# An antibody Fv against Osmotically-inducible protein Y

The starting design is an antibody Fv that sits along a helical stretch of Osmotically-inducible protein Y from Pseudoxanthomonas helianthi. All structures and outcomes here are computed predictions, unverified by experiment.

Target: MPQKDSEQPLDDSMITTKVKAEMLAAKDVPGTKIEVKTVNGVVSLTGDVRSQAEADRAAEVARKVKGVANVDASGLKVVPDAGEMPKK

Starting design: VH: EVQLQQSGAELVKPGASVKLSCKASGYTFLVSIMYWVKQRPGQGPEWIGEIIPIDGHTKFNEKFKSKATLTVDKSSSTAYIQLSSLTSEDSAVYYCSSISVTDDTDFAFYYWGQGTTLTVSS VL: DVVMTQTPKFLLVSAGDRVTITCKASQSVRDRLAWYQQKPGQSPKLLIYYASNRHTGVPDRFTGSGYGTDFTFTISAVQAEDLAVYFCQQLMYLPFTFGGGTKLEIK

In silico complex, binder last:
């Protein structure tokens, strides 16, 4: 969702850092593959996840961070693993 | 102990570029925001911009957007500022400063490097 | 850019005096204001964040107050070790601008 320029750029930078750190710490979220942007407390998540459960978990992780007003997870795409790679 | 160790003083000619470094230790570099500040004698400091080490995203003071490039090396916990097309107006002390982002505060701590003196002289 | 007007530029006081420094922002920055101390030859140190919260280890004699555009930093009883330049920084709008500084000297 397009937003005006941030009216709280330091707070937004802190939120982005906290959300990304929490997603990297979460075992069930592919944090290295998810980009996080924050504008006026609205966190936008983009990137690939392996399942809707991972997408839902990423959004949940973001919502719990202090200062988050809303989470836009519409940029997360479910791209299931294919072929012979390790699974589960 | 938190430490931001900056690279040594630089004497450079006008028109050149220079890359200054800031090595972080004693805290979680990736869970922080790194700022750069320019300070000339007798003048107030100027905020140049920030970089978020965890994803490399930057924001700039428009005054410095074409002058400065900010990067990080995650593996060495080091931030860099590259200053291009140097003039005498770029002579200053340059500081890196870091905000540690924690669970329970919006501002935890500002840490400051010791500063790097840049002299641009013909 | 938000202009931070800091006054006074210079103070010469005696040990034990009360010092008051002000910063006025050209538009509201709410409570997104920090105060720093920079002793001669040293880098800045954070004293006050969010306008009024003392950073860890900062003595009680340093206080800050204000909201919006008008901010005050006070040293209740100045000590010789407080010789420094003090400056504010707003952290609401990019670029995060600083005040011009106040040089504090003790007789």
């Amino acid at each position: 969702m397009p937003q005006k320029d941030s009216e709280q750029p330091l707070d937004d930078s802190m939120i982005t850092t906290k959300v990304k750190a929490e997603m990297l710490a979460a075992k069930d979220v592919p944090g290295t593959k998810i980009e996080v942007k924050t504008v006026n407390g609205v966190v936008s998540l983009t990137g690939d996840v392996r399942s809707q459960a991972e997408a839902d978990r990423a959004a949940e992780v973001a919502r719990k961070v202090k200062g988050v007003a809303n989470v836009d997870a519409s940029g997360l795409k479910v791209v299931p693993d294919a072929g012979e790679m390790p699974k589960k | 102990e938190v430490q931001l160790q900056q690279s040594g003083a630089e004497l450079v000619k006008p028109g050149a570029s220079v890359k200054l470094s800031c090595k972080a230790s004693g805290y979680t570099f990736l869970v922080s925001i790194m700022y750069w500040v320019k300070q000339r004698p007798g003048q107030g400091p100027e905020w140049i911009g920030e970089i978020i080490p965890i994803d490399g995203h930057t924001k700039f003071n428009e005054k410095f957007k074409s002058k400065a490039t900010l990067t990080v090396d995650k593996s060495s916990s080091t931030a860099y500022i590259q200053l291009s097309s140097l003039t005498s107006e770029d002579s200053a002390v340059y500081y890196c400063s870091s905000i540690s982002v924690t669970d329970d505060t919006d501002f935890a701590f500002y840490y400051w490097g010791q500063g790097t003196t840049l002299t641009v002289s013909s | 850019d938000v202009v931070m007007t800091q006054t006074p530029k210079f103070l010469l006081v005696s040990a034990g005096d009360r010092v008051t420094i002000t910063c006025k922002a050209s538009q509201s920055v709410r409570d997104r204001l920090a105060w720093y101390q920079q002793k001669p030859g040293q880098s800045p140190k954070l004293l006050i964040y969010y306008a009024s919260n003392r950073h860890t280890g900062v003595p009680d004699r340093f206080t800050g107050s204000g909201y919006g555009t008008d901010f005050t930093f006070t040293i209740s009883a100045v000590q010789a070790e407080d010789l420094a330049v003090y400056f504010c920084q707003q952290l609401m709008y990019l670029p995060f601008t600083f005040g011009g500084g106040t040089k504090l000297e003790i007789k």

Residues are numbered sequentially along each chain. Light-chain Leu91, Leu94 and Phe96 cover target Pro9 and Leu10, while light-chain Arg32 forms a salt bridge with target Asp11. Heavy-chain Glu50 and Lys59 hydrogen-bond to target Ser13, and heavy-chain Val31, Ile33, Ile52, Ile54 and Val101 line the target helix from Ser13 to Leu24.

## The rim of the interface

Step 1 is heavy-chain Thr105Ser, at a CDR-H3 position with no lasting target contact. Predicted binding is unchanged. Serine makes no steady contact either, so the lost methyl group probably has little to do.

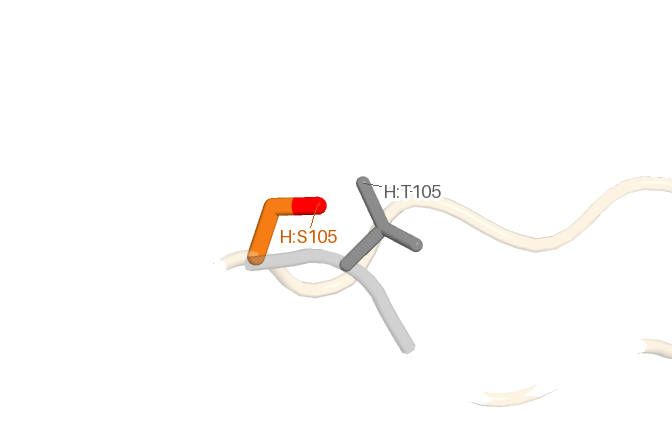
Heavy-chain Thr105Ser, with no target residue near enough to draw; close-ups show old side chains in gray, new ones in orange and target residues in blue. Here and below, any dashes link polar atoms that lie close in one sampled model; the discussion ignores those that don't recur across predictions.

Step 2 combines heavy-chain Leu30Tyr + light-chain Tyr50Leu, whose original residues graze target Thr17 and Asp11, respectively. The pair comes out level in the prediction. Heavy-chain Tyr30 stays marginal, light-chain Leu50 has no steady partner, and heavy-chain Phe107 gains contact with target Asp11. Both swapped positions appear peripheral.

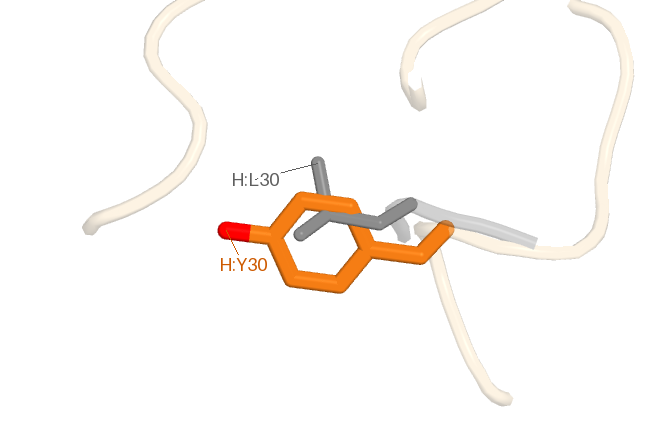
Heavy-chain Leu30Tyr, with no target residue within drawing range.

Step 3 tries heavy-chain Asp106Glu + light-chain Arg30Asn. The aspartate brushes target Met14 and Lys66, and the arginine brushes target Gln8. The predicted effect is neutral. Of these contacts only the one with Lys66 survives, suggesting that the others contribute little.

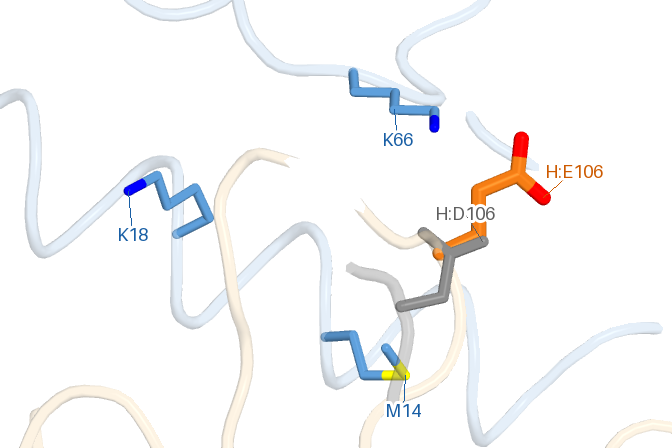
Heavy-chain Asp106Glu with target Met14, Lys18 and Lys66.

Step 4, light-chain Tyr50Met, again replaces the ring at the edge of target Asp11. The swap is predicted to be tolerated. Methionine finds no steady partner, and new contacts from heavy-chain Ile52 to target Thr16 and heavy-chain His57 to target Glu35 bring no net benefit. The starting design remains the best design so far.

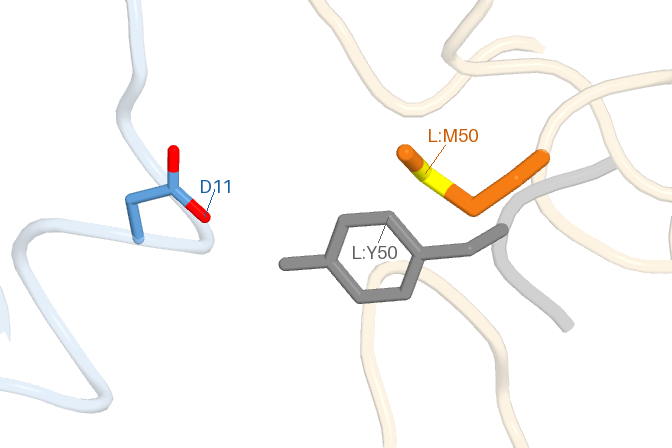
Light-chain Tyr50Met with target Asp11.

## Around target Asp11 and Ser13

Step 5 is heavy-chain Ile52Tyr, in CDR-H2, where isoleucine rests against target Ser13. Predicted binding is weaker. The variant cannot be placed reliably, so its contacts offer no explanation, though an aromatic ring may be too large this close to the helix.

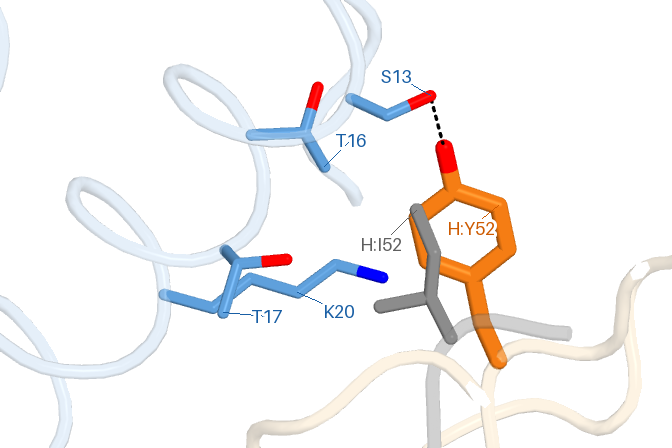
Heavy-chain Ile52Tyr with target Ser13, Thr16, Thr17 and Lys20.

Step 6 makes light-chain Arg32Met + Met92Tyr. The arginine pairs with target Asp11, and the original methionine skims target Glu7, Gln8 and Pro9. In silico, the variant matches the starting design. Light-chain Met32 now leans on target Leu10 and light-chain Tyr92 on target Glu7, so new packing may offset the lost salt bridge.

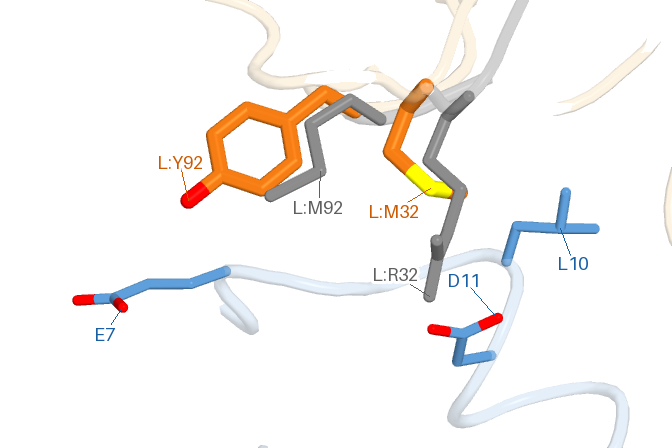
Light-chain Arg32Met + Met92Tyr with target Glu7, Leu10 and Asp11.

Step 7 is heavy-chain Ile52Ser + Thr102Phe. The isoleucine contacts target Ser13, and the threonine's backbone hydrogen-bonds to target Lys18. Predicted binding holds steady. The serine only just reaches target Thr17, and the phenylalanine only just reaches Lys18. Neither original contact seems essential, and position 52 apparently accepts shrinking more readily than growth. No swap has been kept up to this point.

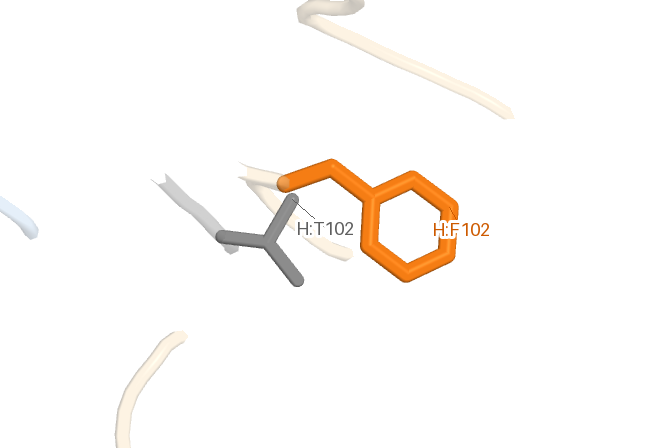
Heavy-chain Thr102Phe, with no target residue close enough to show.

## The helix flank and the preceding loop

Step 8 pairs heavy-chain Val31Leu + Phe107Gly. The valine lies against target Ala21, while the phenylalanine lightly contacts target Leu10 and Met14. Predicted binding is much stronger, and this becomes the best design so far.

The new residues themselves touch little: leucine grazes target Thr17 and Ala21, and glycine grazes target Leu10. However, heavy-chain Ile52 gains packing against target Thr16, and heavy-chain Ile54 against target Thr17. The helix may settle more closely against CDR-H2, but neither swap can be credited alone.

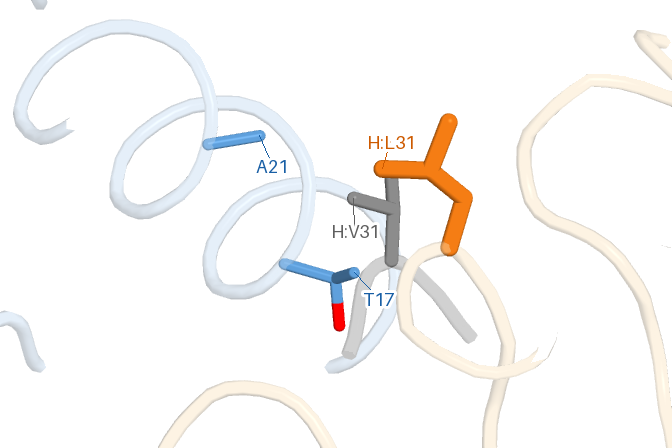
Heavy-chain Val31Leu with target Thr17 and Ala21.

Step 9, light-chain Met92Gly, removes a CDR-L3 side chain that now rests on target Glu7. The variant comes out ahead in the prediction and is carried forward. Glycine only skims target Glu7, Gln8 and Pro9, while heavy-chain His57 gains packing against target Glu35. Extra room or backbone freedom may help the target loop fit beside the light chain.

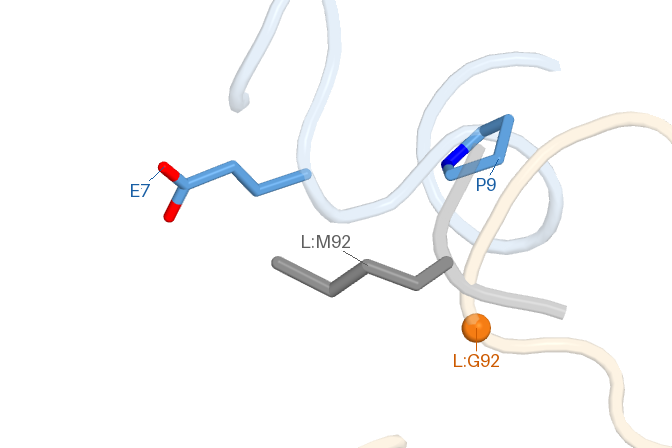
Light-chain Met92Gly with target Glu7 and Pro9.

Step 10 tries light-chain Arg32Tyr + Leu94Ile, replacing the salt-bridge partner of target Asp11 and a leucine against target Pro9. The predicted effect is neutral, and neither swap is kept. Tyrosine lies against Asp11 and hydrogen-bonds to it, plausibly standing in for the salt bridge, while isoleucine preserves the Pro9 contact.

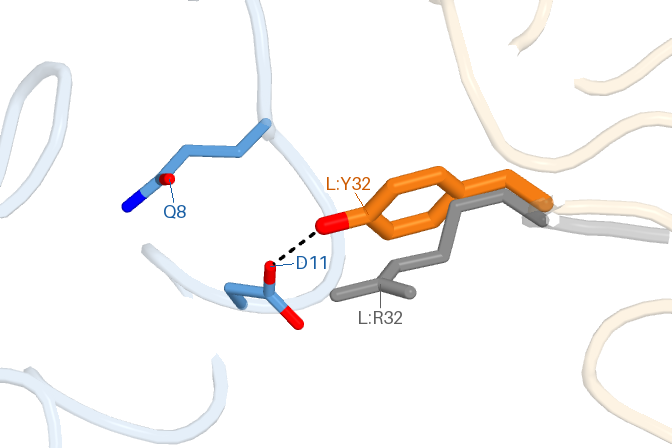
Light-chain Arg32Tyr with target Gln8 and Asp11.

Step 11 is light-chain Gly92Tyr, where glycine sits lightly beside target Glu7 to Pro9. The swap is predicted to be severely damaging and is dropped. Tyrosine presses against target Glu7 and Gln8 and hydrogen-bonds to the Glu7 backbone, and heavy-chain Ile99 gains contact with target Leu10. Yet light-chain Arg30 loses its own hydrogen bond to that backbone.

The ring may displace a better arrangement that glycine permits. This could explain why tyrosine is tolerated in step 6, where it replaces an already bulky methionine, although other positions differ there too.

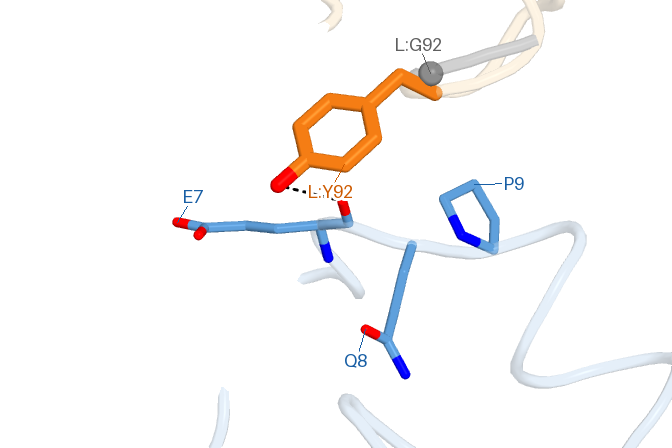
Light-chain Gly92Tyr with target Glu7, Gln8 and Pro9.

## The surface around target Leu10 and Met14

Step 12, heavy-chain Gly107Ser, alters a residue now in faint contact with target Met14. Predicted binding is about the same, so glycine stays. Serine has no lasting contact, suggesting that either small residue suits this spot.

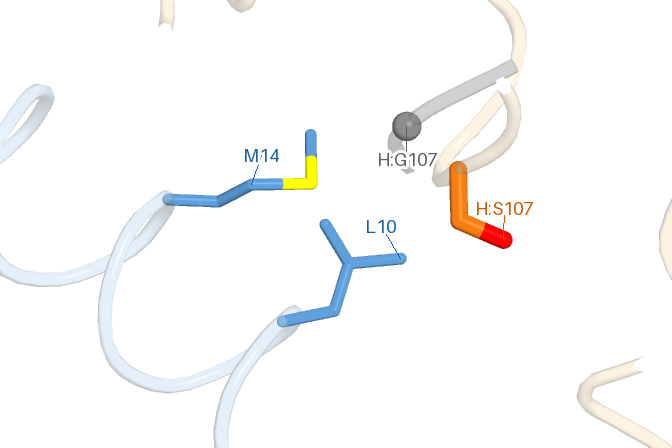
Heavy-chain Gly107Ser with target Leu10 and Met14.

Step 13 combines heavy-chain Glu50Thr + light-chain Gly92Phe. The glutamate hydrogen-bonds to target Ser13, and the glycine borders target Glu7 to Pro9. The variant underperforms by a wide margin in silico and is set aside.

Threonine makes no steady contact, and heavy-chain Lys59 also loses its bond to target Ser13. Phenylalanine meets target Glu7, but light-chain Arg30 loses its hydrogen bond there and light-chain Tyr93 its packing. A new contact between heavy-chain Asp106 and target Met14 does not compensate. The ring probably repeats the problem in step 11, and the separate cost of Glu50Thr is unknown.

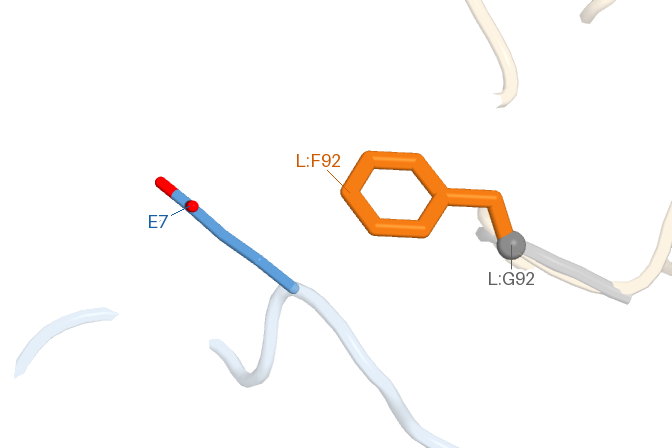
Light-chain Gly92Phe with target Glu7.

Step 14 makes heavy-chain Ile99Leu + light-chain Arg32Tyr. The isoleucine grazes target Leu10, and the arginine pairs with target Asp11. The predicted effect is positive, making this the best design so far. Leucine settles against target Met14, while tyrosine covers target Leu10 and Asp11 and hydrogen-bonds to the latter. Broader nonpolar contact with a retained polar link is a likely reason. Step 10 hints that the tyrosine is insufficient by itself, but neither swap is tested alone.

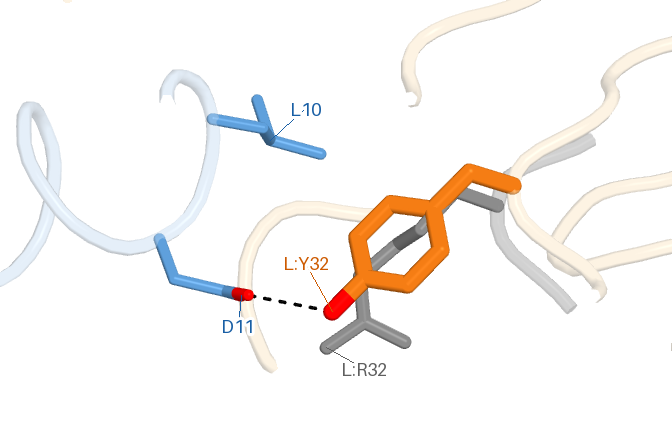
Light-chain Arg32Tyr with target Leu10 and Asp11.

Step 15 is light-chain Leu91Gln + Phe96Tyr. Both original residues contact target Leu10, and the phenylalanine also covers target Pro9. The pair comes out even in the prediction and is not kept. The packing persists, and tyrosine adds a hydrogen bond to the Leu10 backbone, perhaps offset by the cost of burying polar groups.

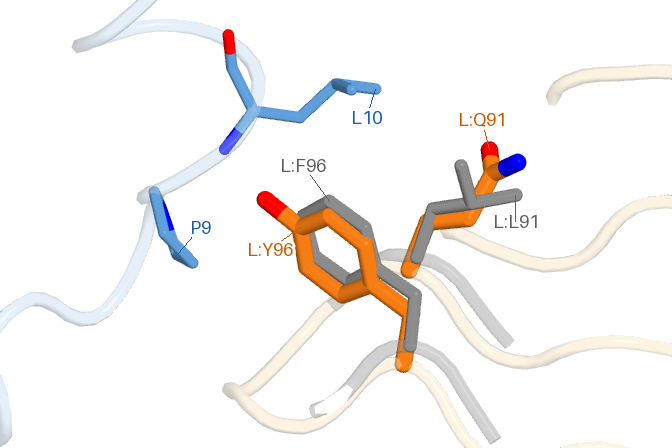
Light-chain Leu91Gln + Phe96Tyr with target Pro9 and Leu10.

## The whole interface

The overall best design comes from step 14 and carries heavy-chain Val31Leu + Ile99Leu + Phe107Gly with light-chain Arg32Tyr + Met92Gly. Its predicted binding is much stronger than the starting design's, and its interface is modelled with confidence.

Final design: VH: EVQLQQSGAELVKPGASVKLSCKASGYTFLLSIMYWVKQRPGQGPEWIGEIIPIDGHTKFNEKFKSKATLTVDKSSSTAYIQLSSLTSEDSAVYYCSSLSVTDDTDGAFYYWGQGTTLTVSS VL: DVVMTQTPKFLLVSAGDRVTITCKASQSVRDYLAWYQQKPGQSPKLLIYYASNRHTGVPDRFTGSGYGTDFTFTISAVQAEDLAVYFCQQLGYLPFTFGGGTKLEIK

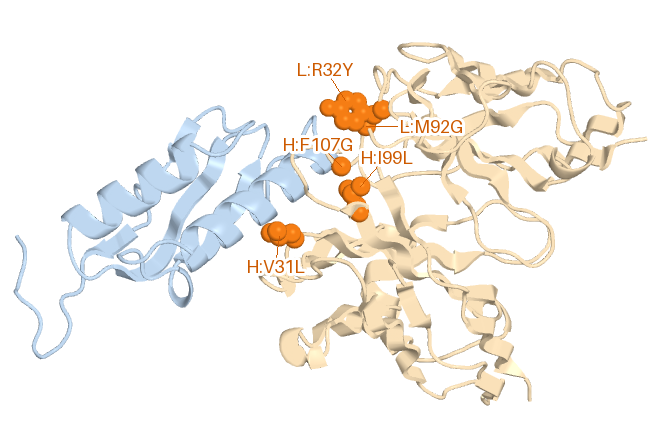
The final complex, with the target in pale blue, the binder in pale orange and side chains that differ from the start as orange spheres.

The predictions favor a largely nonpolar surface along the target helix. Aliphatic heavy-chain residues at 33, 52, 54, 99 and 101 cover the face from target Ser13 to Leu24, while light-chain 91, 94 and 96 enclose target Pro9 and Leu10, with some tolerance for polar groups of similar size. Hydrogen bonds complete the fit: heavy-chain Glu50 and Lys59 to target Ser13, heavy-chain His57 to target Glu35, light-chain Tyr32 to target Asp11, and light-chain Arg30 and Tyr93 to target Glu7.

They also favor leaving room, with glycine at light-chain 92 and, alongside heavy-chain Leu31, glycine or serine at heavy-chain 107. The changes they argue against are tyrosine at heavy-chain 52 and an aromatic ring in place of light-chain Gly92, where added contact comes at the expense of a neighbor's hydrogen bond.